The target is a universal stress protein from Parasutterella. Its site combines a lysine-rich stretch of strand with neighbouring helices and loops, where charged side chains surround hydrophobic ones.

Target sequence: MKVLLPIDGSIYSDRAVEYICEHSSLRAKTDTVYLLNVQKKLPSEFASKIPNSEEILDEAAKKILKPAKKALEAAGYKVKMKVAYGKATNRIVEYAQEIPATLIVMGSHGHTPVKGILLGSKTSSVLASTSIPLLVVRHKFDQKPG

Starting antibody Fv: VH: EVQLVESGGGLIQPGGSLRLSCAASGLEISENTMSWVRQAPGKGLEWVSVIEANGDTYYADSVKGRFTISRDNSKNTLYLQMNSLRAEDTAVYYCARNKVDENSWGQGTLVTVSS VL: DIQMTQSPSSLSASVGDRVTITCQASQDIFDNLNWYQQKPGKAPKLLIYDADELKTGVPSRFSGSGSGTDFTFTISSLQPEDIATYYCQQQLRERRTFGQGTRLEIK

Predicted complex (target, then binder):
């Protein structure tokens, strides 16, 4: 089984990584976990003014991807990392087809959760955009100190 | 079975134009990231252009402004419009699908740019 | 674009020899590296994807290793049918640039 795991460095994507690390029955069936970070493209007017803008985005992605790779490898997974640019939903669906992935695992939200919304816009758009099974890992809002 | 068949190559003078075609079967051009790759005689492979499934396009610096990648989804066909051709554009041109564990290539079509 | 530098540019070896080809990326590409074999007059054939994954149907004498910027392709015991040019290709970006190639010949 090839698993696509999009992560954005939020507490929600961190919980998705933790879940996979703790879930032994998933590990036994998984050949490779593909970690994906999708970086926003700069508007074309700004991108032309910033030399090496993609390399800068790649370094930002590396800071998100490396800790997750380390955690998953320590849990016994084979891990591959990918960076993509543009709209997260589009890139997640496209890369899932390109692999091809048999499962997508996501957090319920990204960096800007909205109270009362069960799924963030990226996760709900992925659910609407593909027939590949989607496992959504939730993070409880009442996670208190201690 | 995926098949990619390139056509439209030939002999052209410098400054001329050609349009290459890549007819696909066994895949939908509109759902895949598709590339043009070229190989000058006796030389290595050179990436030329890509169109992503969402329609975004990119070009190698050596062809930017002169070449245009496009597709006609109703004909399931990828195109490369080549304008202002130069002698260094002489190559076999391949179309290919970008994929992680499979890479589908056509047989190539020869473009010769010579006086 | 990401430059891929391949070494050596040509190589002569005997049947049964261990053959090693290296590839260096101009930036960290993680594991996003493919190895292709191309025989004269033919389209390239994918042998190895994601640095170390052997394509289905490819003989086990072919292997790849490395991560980040430095990658190695190995043929453990050269066979006569392995005469070809070999290319590395990065796939970190959809603009998938190639190394300049290594022409492999039999002594």
């Amino acid at each position: 089984m090839k698993v696509l795991l999009p992560i954005d460095g939020s507490i929600y994507s961190d919980r998705a990584v933790e879940y996979i690390c703790e879930h032994s029955s998933l590990r036994a069936k998984t050949d490779t976990v593909y970690l994906l970070n999708v970086q926003k493209k700069l508007p074309s007017e700004f991108a032309s003014k910033i030399p090496n803008s993609e390399e800068i985005l790649d370094e930002a992605a590396k800071k998100i991807l490396k800790p997750a790779k380390k955690a998953l490898e320590a849990a016994g997974y084979k891990v591959k990392m990918k960076v993509a640019y543009g709209k997260a939903t589009n890139r997640i669906v496209e890369y899932a087809q390109e692999i091809p992935a048999t499962l997508i695992v996501m957090g319920s939200h990204g960096h800007t959760p909205v109270k009362g919304i069960l799924l963030g816009s990226k996760t709900s758009s992925v659910l609407a955009s593909t027939s590949i099974p989607l496992l959504v890992v939730r993070h409880k809002f009442d996670q208190k100190p201690g | 079975e995926v098949q990619l068949v390139e056509s439209g190559g030939g002999l052209i003078q410098p400054g001329g134009s050609l349009r290459l075609s890549c007819a696909a079967s066994g895949l939908e051009i509109s759902e895949n990231t598709m590339s043009w790759v070229r190989q000058a005689p006796g030389k290595g492979l050179e990436w030329v252009s890509v169109i992503e499934a969402n329609g975004d396009t990119y070009y190698a610096d050596s062809v930017k402004g002169r070449f245009t990648i496009s597709r006609d989804n109703s004909k399931n066909t990828l195109y490369l419009q080549m304008n202002s051709l130069r002698a260094e554009d002489t190559a076999v041109y391949y179309c290919a699908r970008n994929k992680v564990d499979e890479n589908s290539w056509g047989q190539g079509t020869l473009v010769t740019v010579s006086s | 674009d990401i430059q891929m530098t391949q070494s050596p540019s040509s190589l002569s070896a005997s049947v049964g020899d261990r053959v090693t080809i290296t590839c260096q990326a101009s930036q960290d590409i993680f594991d996003n590296l493919n190895w292709y074999q191309q025989k004269p007059g033919k389209a390239p054939k994918l042998l190895i994807y994601d640095a170390d994954e052997l394509k289905t149907g490819v003989p086990s004498r072919f292997s790849g290793s490395g991560s980040g910027t430095d990658f190695t392709f190995t043929i453990s015991s050269l066979q006569p049918e392995d005469i070809a040019t070999y290319y590395c290709q990065q796939q970190l970006r959809e603009r998938r640039t190639f190394g300049q190639g290594t022409r492999l010949e039999i002594k």

Numbering runs sequentially along each chain, not by an antibody scheme. Every structure and every effect on binding described here is computed rather than measured. Each round edits the parent, the best design so far.

Round 1 combines light-chain p.Phe30Trp and p.Arg93Ile. Phe30 rests against target Lys62, Met81 and Val83, while Arg93 forms salt bridges with target Glu54 and Asp58. The pair makes predicted binding much weaker. Tryptophan touches more of the target, but isoleucine finds no lasting contact. Losing the salt bridges is a plausible cost, although the larger ring may also contribute. The parent stays.

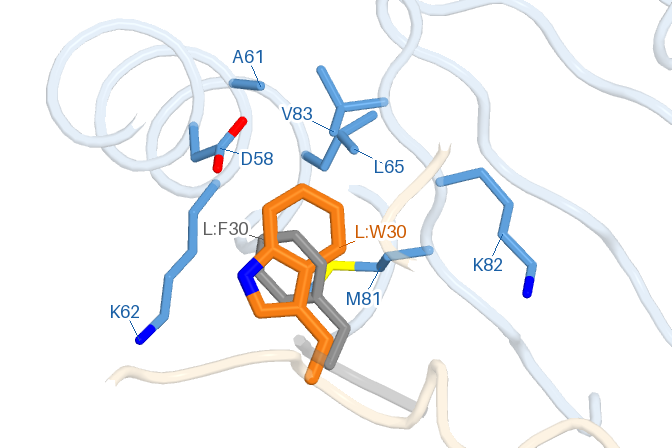
Light-chain p.Phe30Trp, old side chain gray and new orange, with target residues including Lys62, Met81 and Val83 in blue. The close-ups each come from a single predicted structure, whose polar contacts are dashed; a bond that most other predictions lack is treated as absent in the text.

Round 2 tries light-chain p.Asn32Gln, replacing an amide that hydrogen-bonds to the backbone of target Met81. The edit is predicted to be favorable for binding and is carried forward. Glutamine, one methylene longer, lies against target Lys82 and bonds to the Val83 backbone, while light-chain Asp31 gains a backbone-to-backbone hydrogen bond with target Met81. The extra reach probably seats the loop better along this strand.

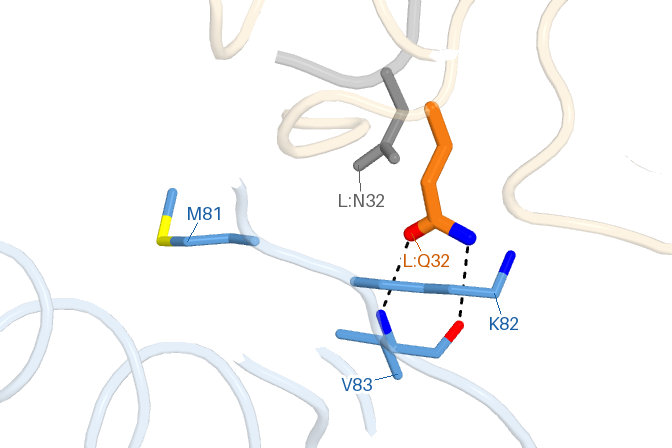
Light-chain p.Asn32Gln beside target Met81, Lys82 and Val83.

Round 3 tests heavy-chain p.Thr33Arg, at a position with no stable target contact. Once it is introduced, the modelled interaction weakens sharply, so the parent remains. Arginine forms a salt bridge with target Glu98, but heavy-chain Glu52 loses its bridge to target Lys41. The bulky cation may disturb neighbouring interactions worth more than the one it adds.

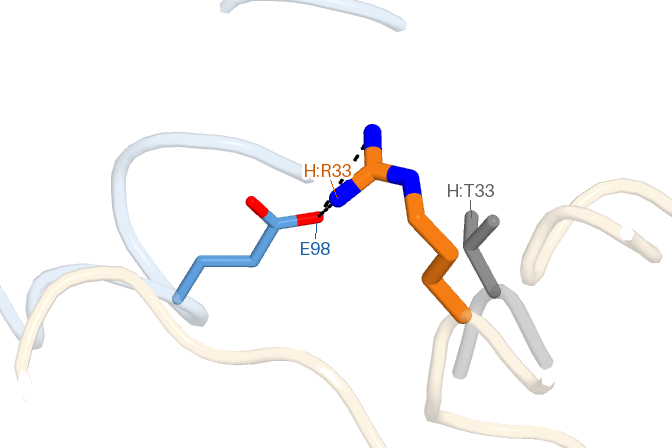
Heavy-chain p.Thr33Arg near target Glu98, with the parent overlaid on the new pose.

Round 4 makes heavy-chain p.Glu52Leu, replacing the glutamate paired with target Lys41. The variant is expected to associate far less readily than the parent and is dropped. Leucine instead leans on target Glu94. A hydrocarbon cannot replace a salt bridge and probably suits these charged surroundings poorly.

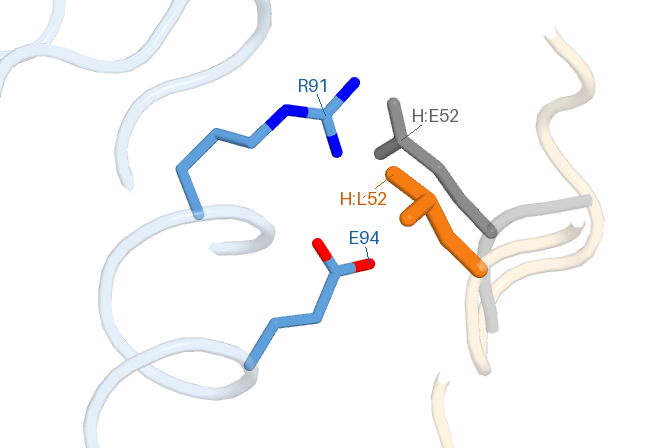
Heavy-chain p.Glu52Leu near target Arg91 and Glu94, with the parent overlaid on the new pose.

Round 5 pairs heavy-chain p.Thr33Arg with p.Ala53Pro; neither original residue consistently touches the target in the parent. The edits make computed binding weaker and are discarded. Neither new side chain settles on the target, and heavy-chain Glu52 again loses target Lys41. That recurring loss suggests an indirect effect of the arginine.

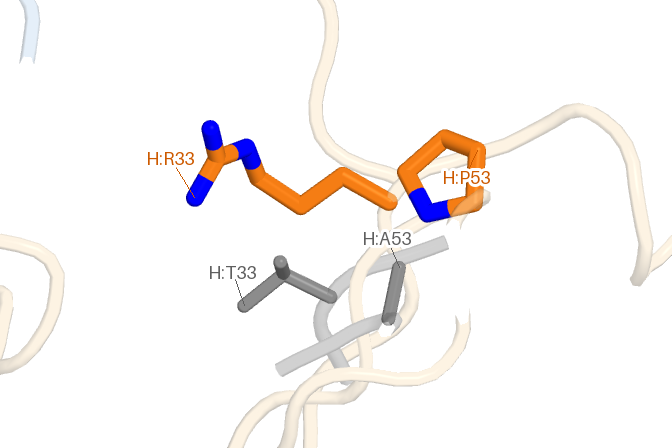
Heavy-chain p.Thr33Arg and p.Ala53Pro, with no target residue close enough to draw.

Round 6 combines heavy-chain p.Glu52Gln and light-chain p.Phe30Leu. The glutamate pairs with target Lys41, and the phenylalanine nestles among target Lys62, Leu65, Met81 and Val83. The combination is strongly unfavorable for predicted binding, and the parent stands. The pose shifts, glutamine hydrogen-bonds to target Glu94, and leucine retains only target Lys62 and Met81. Lost charge, reduced packing or both could be responsible.

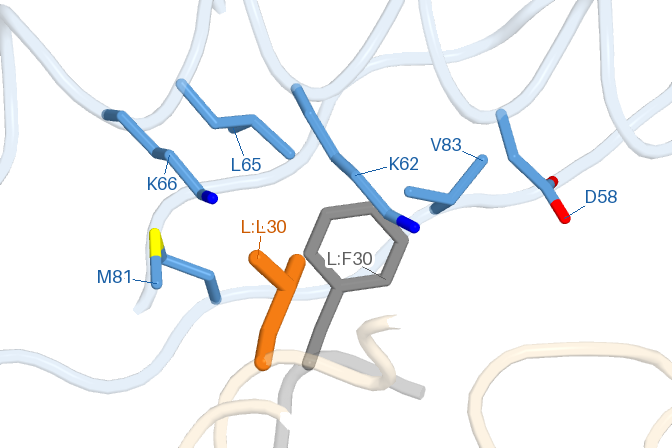
Light-chain p.Phe30Leu among target Lys62, Leu65, Met81 and Val83.

Round 7 tries light-chain p.Leu92Tyr, where leucine sits against target Val83 and Tyr85. With tyrosine in place, the computed interaction weakens greatly, so leucine stays. Tyrosine keeps target Val83 and hydrogen-bonds to Asp58 but leaves Tyr85, and light-chain Asp31 loses its backbone pairing with target Met81. The larger ring may nudge the adjacent loop out of position.

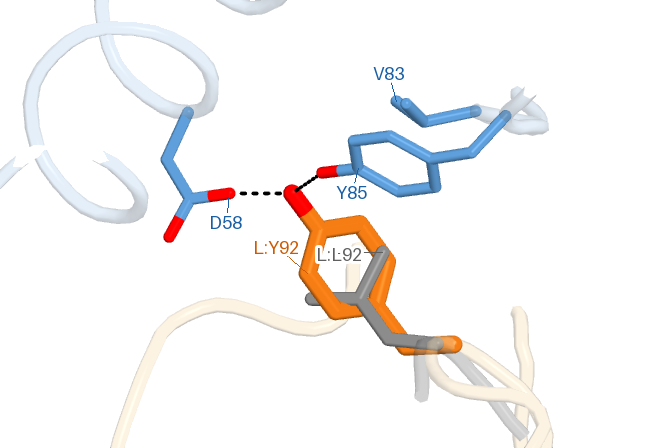
Light-chain p.Leu92Tyr with target Asp58, Val83 and Tyr85.

Round 8 joins light-chain p.Phe30Leu to p.Glu53Asp. Phe30 occupies its patch between helix and strand, while Glu53 hydrogen-bonds to target Tyr34 and pairs with Lys80. This variant is predicted to associate much less readily than the parent and is set aside. Aspartate bridges target Lys78 and Lys80. As in round 6, leucine misses target Leu65 and Val83, and the backbone bonds gained in round 2 disappear, casting suspicion on the smaller side chain at light-chain position 30.

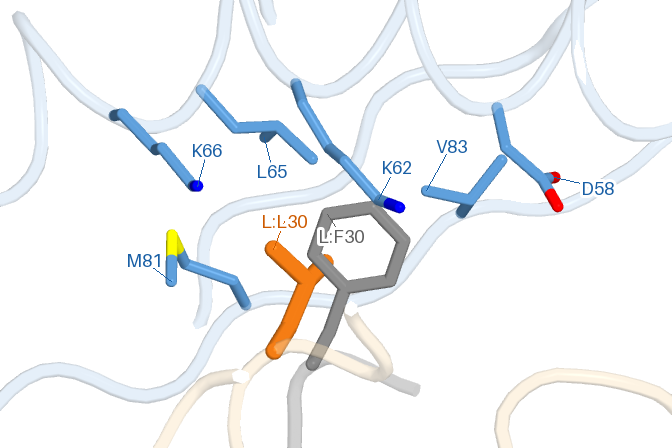
Light-chain p.Phe30Leu beside target Lys62, Leu65, Met81 and Val83.

Round 9 introduces heavy-chain p.Glu52Asn and light-chain p.Arg93Ser. The glutamate pairs with target Lys41; the arginine bridges target Glu54 and Asp58 and hydrogen-bonds to Tyr85. The edits make predicted binding far weaker, and neither is kept. No reliable pose emerges, so new contacts cannot explain the result, though removing charge pairs from both chains is a plausible cause.

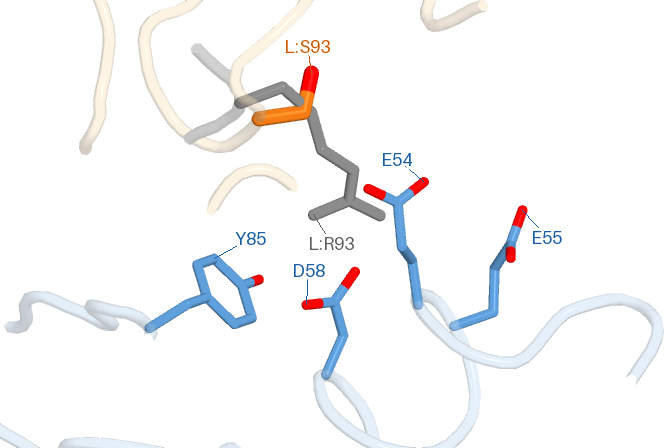
Light-chain p.Arg93Ser, overlaid on the parent's pose, near target Glu54, Asp58 and Tyr85.

Round 10 tests heavy-chain p.Val100Glu with light-chain p.Asp52Glu. The valine contacts target Tyr95 and Glu98, and the aspartate bridges target Lys78 and Lys80. The pair is highly unfavorable for modelled binding and is dropped. Heavy-chain Glu100 pairs with target Lys82 but sits near the like-charged Glu98, while light-chain Glu52 keeps only target Lys80. Repulsion, lost packing and the missing bridge may all contribute.

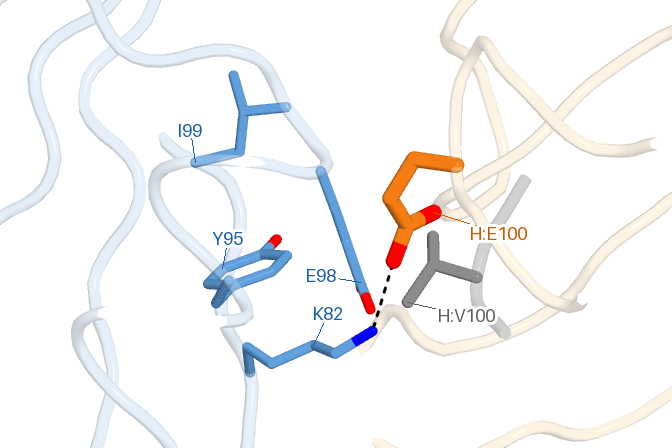
Heavy-chain p.Val100Glu among target Lys82, Tyr95, Glu98 and Ile99.

Round 11 takes heavy-chain p.Ala53Pro alone, replacing an alanine without a persistent target contact. Once proline is introduced, the predicted interaction persists essentially unaltered, and the parent is retained. Proline does not engage the target either. Its apparent harmlessness points to the arginine as the likelier liability in round 5.

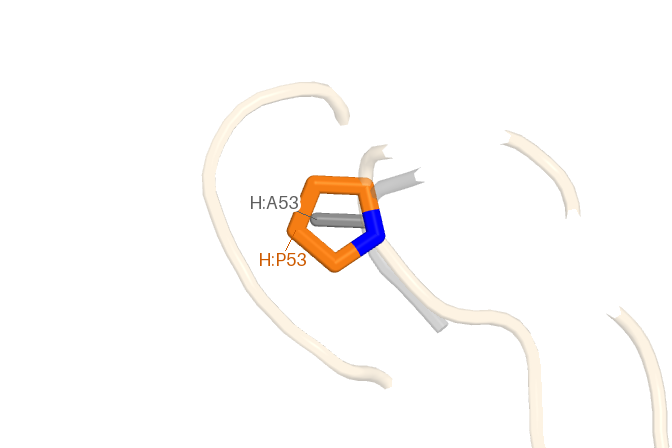
Heavy-chain p.Ala53Pro, with no target residue near enough to show.

Round 12 combines light-chain p.Phe30Ile and p.Asp31Tyr. Phe30 contacts target Lys62, Leu65, Met81 and Val83; Asp31 lies against target Lys80 and bonds to the Met81 backbone. The variant is computed to associate far less readily than the parent, which stays. Isoleucine misses target Leu65, and tyrosine touches target Lys69 and Lys80 but forfeits the Met81 bonds. Either edit could loosen the loop's hold.

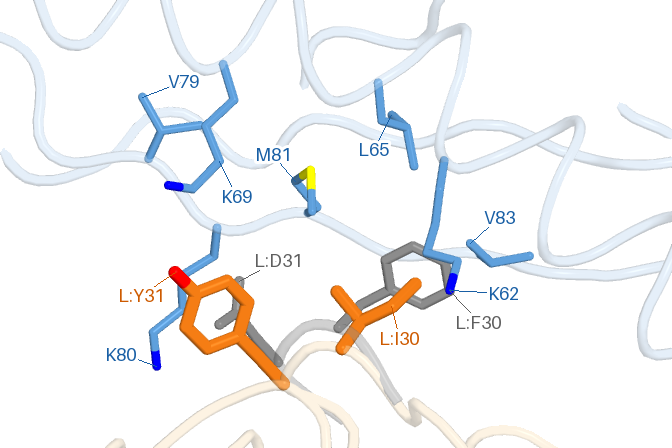
Light-chain p.Phe30Ile and p.Asp31Tyr with target Lys62, Leu65, Lys69, Lys80 and Met81.

Round 13 pairs heavy-chain p.Glu31Asn with light-chain p.Glu53Asp. The first glutamate has no regular target partner; the second engages target Tyr34 and Lys80. The edits make predicted binding stronger, and both are carried forward. Asparagine remains unengaged and aspartate keeps the same partners, so the contacts do not explain the gain, and neither edit can take sole credit. The result does support blaming leucine in round 8.

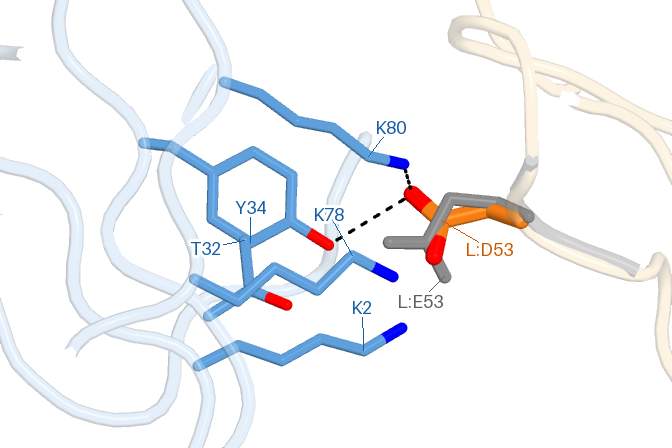
Light-chain p.Glu53Asp near target Tyr34, Lys78 and Lys80.

Round 14 tries heavy-chain p.Asn54Ser and light-chain p.Leu92Tyr. The asparagine only grazes target Lys41, and the leucine rests on target Tyr85. The combination is predicted to be very unfavorable for binding and is discarded. In a shifted pose, serine contacts target Asn90 and hydrogen-bonds to Glu94, while heavy-chain Glu52 and Asp56 lose their bridges to target Lys41. Tyrosine again leaves target Tyr85 and bonds to Asp58. Round 7 suggests it could account for the decline, leaving serine's effect unknown.

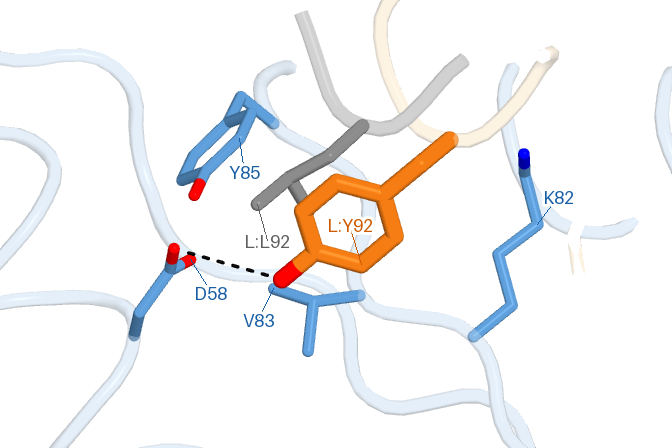
Light-chain p.Leu92Tyr beside target Asp58, Lys82, Val83 and Tyr85.

The best design comes from round 13 and carries light-chain p.Asn32Gln and p.Glu53Asp with heavy-chain p.Glu31Asn. It is predicted to bind far better than the starting antibody, through a confidently modelled interface.

Final sequence: VH: EVQLVESGGGLIQPGGSLRLSCAASGLEISNNTMSWVRQAPGKGLEWVSVIEANGDTYYADSVKGRFTISRDNSKNTLYLQMNSLRAEDTAVYYCARNKVDENSWGQGTLVTVSS VL: DIQMTQSPSSLSASVGDRVTITCQASQDIFDQLNWYQQKPGKAPKLLIYDADDLKTGVPSRFSGSGSGTDFTFTISSLQPEDIATYYCQQQLRERRTFGQGTRLEIK

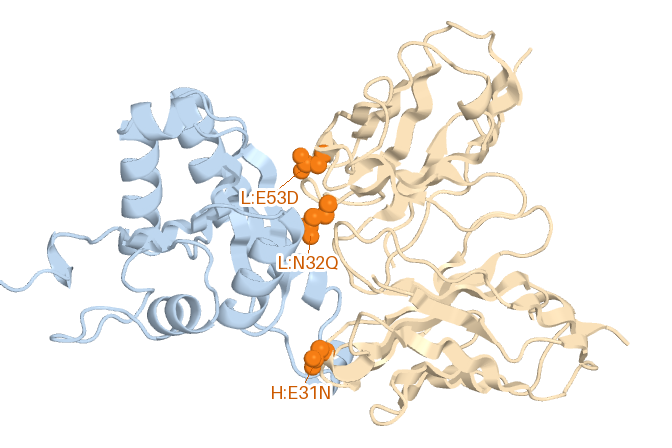
The whole final complex, target pale blue and binder pale orange, with side chains that differ from the start as orange spheres.

The predictions favor a light-chain loop fitted closely to the target strand: phenylalanine at position 30 to span target Lys62, Leu65, Met81 and Val83, followed by Asp31 and Gln32 to bond with the strand's backbone. They also favor compact hydrophobic side chains, with light-chain Leu92 against target Tyr85 and, less certainly, heavy-chain Val100 against target Tyr95.

Around these, the favored design matches charges. Heavy-chain Glu52 and Asp56 meet target Lys41, light-chain Asp52 and Asp53 meet target Lys80, and light-chain Arg93 meets target Glu54 and Asp58.

Single edits argue against arginine at heavy-chain position 33, leucine at heavy-chain 52 and tyrosine at light-chain 92. Paired edits warn more tentatively against replacing light-chain Phe30 or Arg93, or placing an acid beside target Glu98. In these predictions, a new hydrogen bond or salt bridge seldom pays when it comes at the expense of existing packing or charge pairs.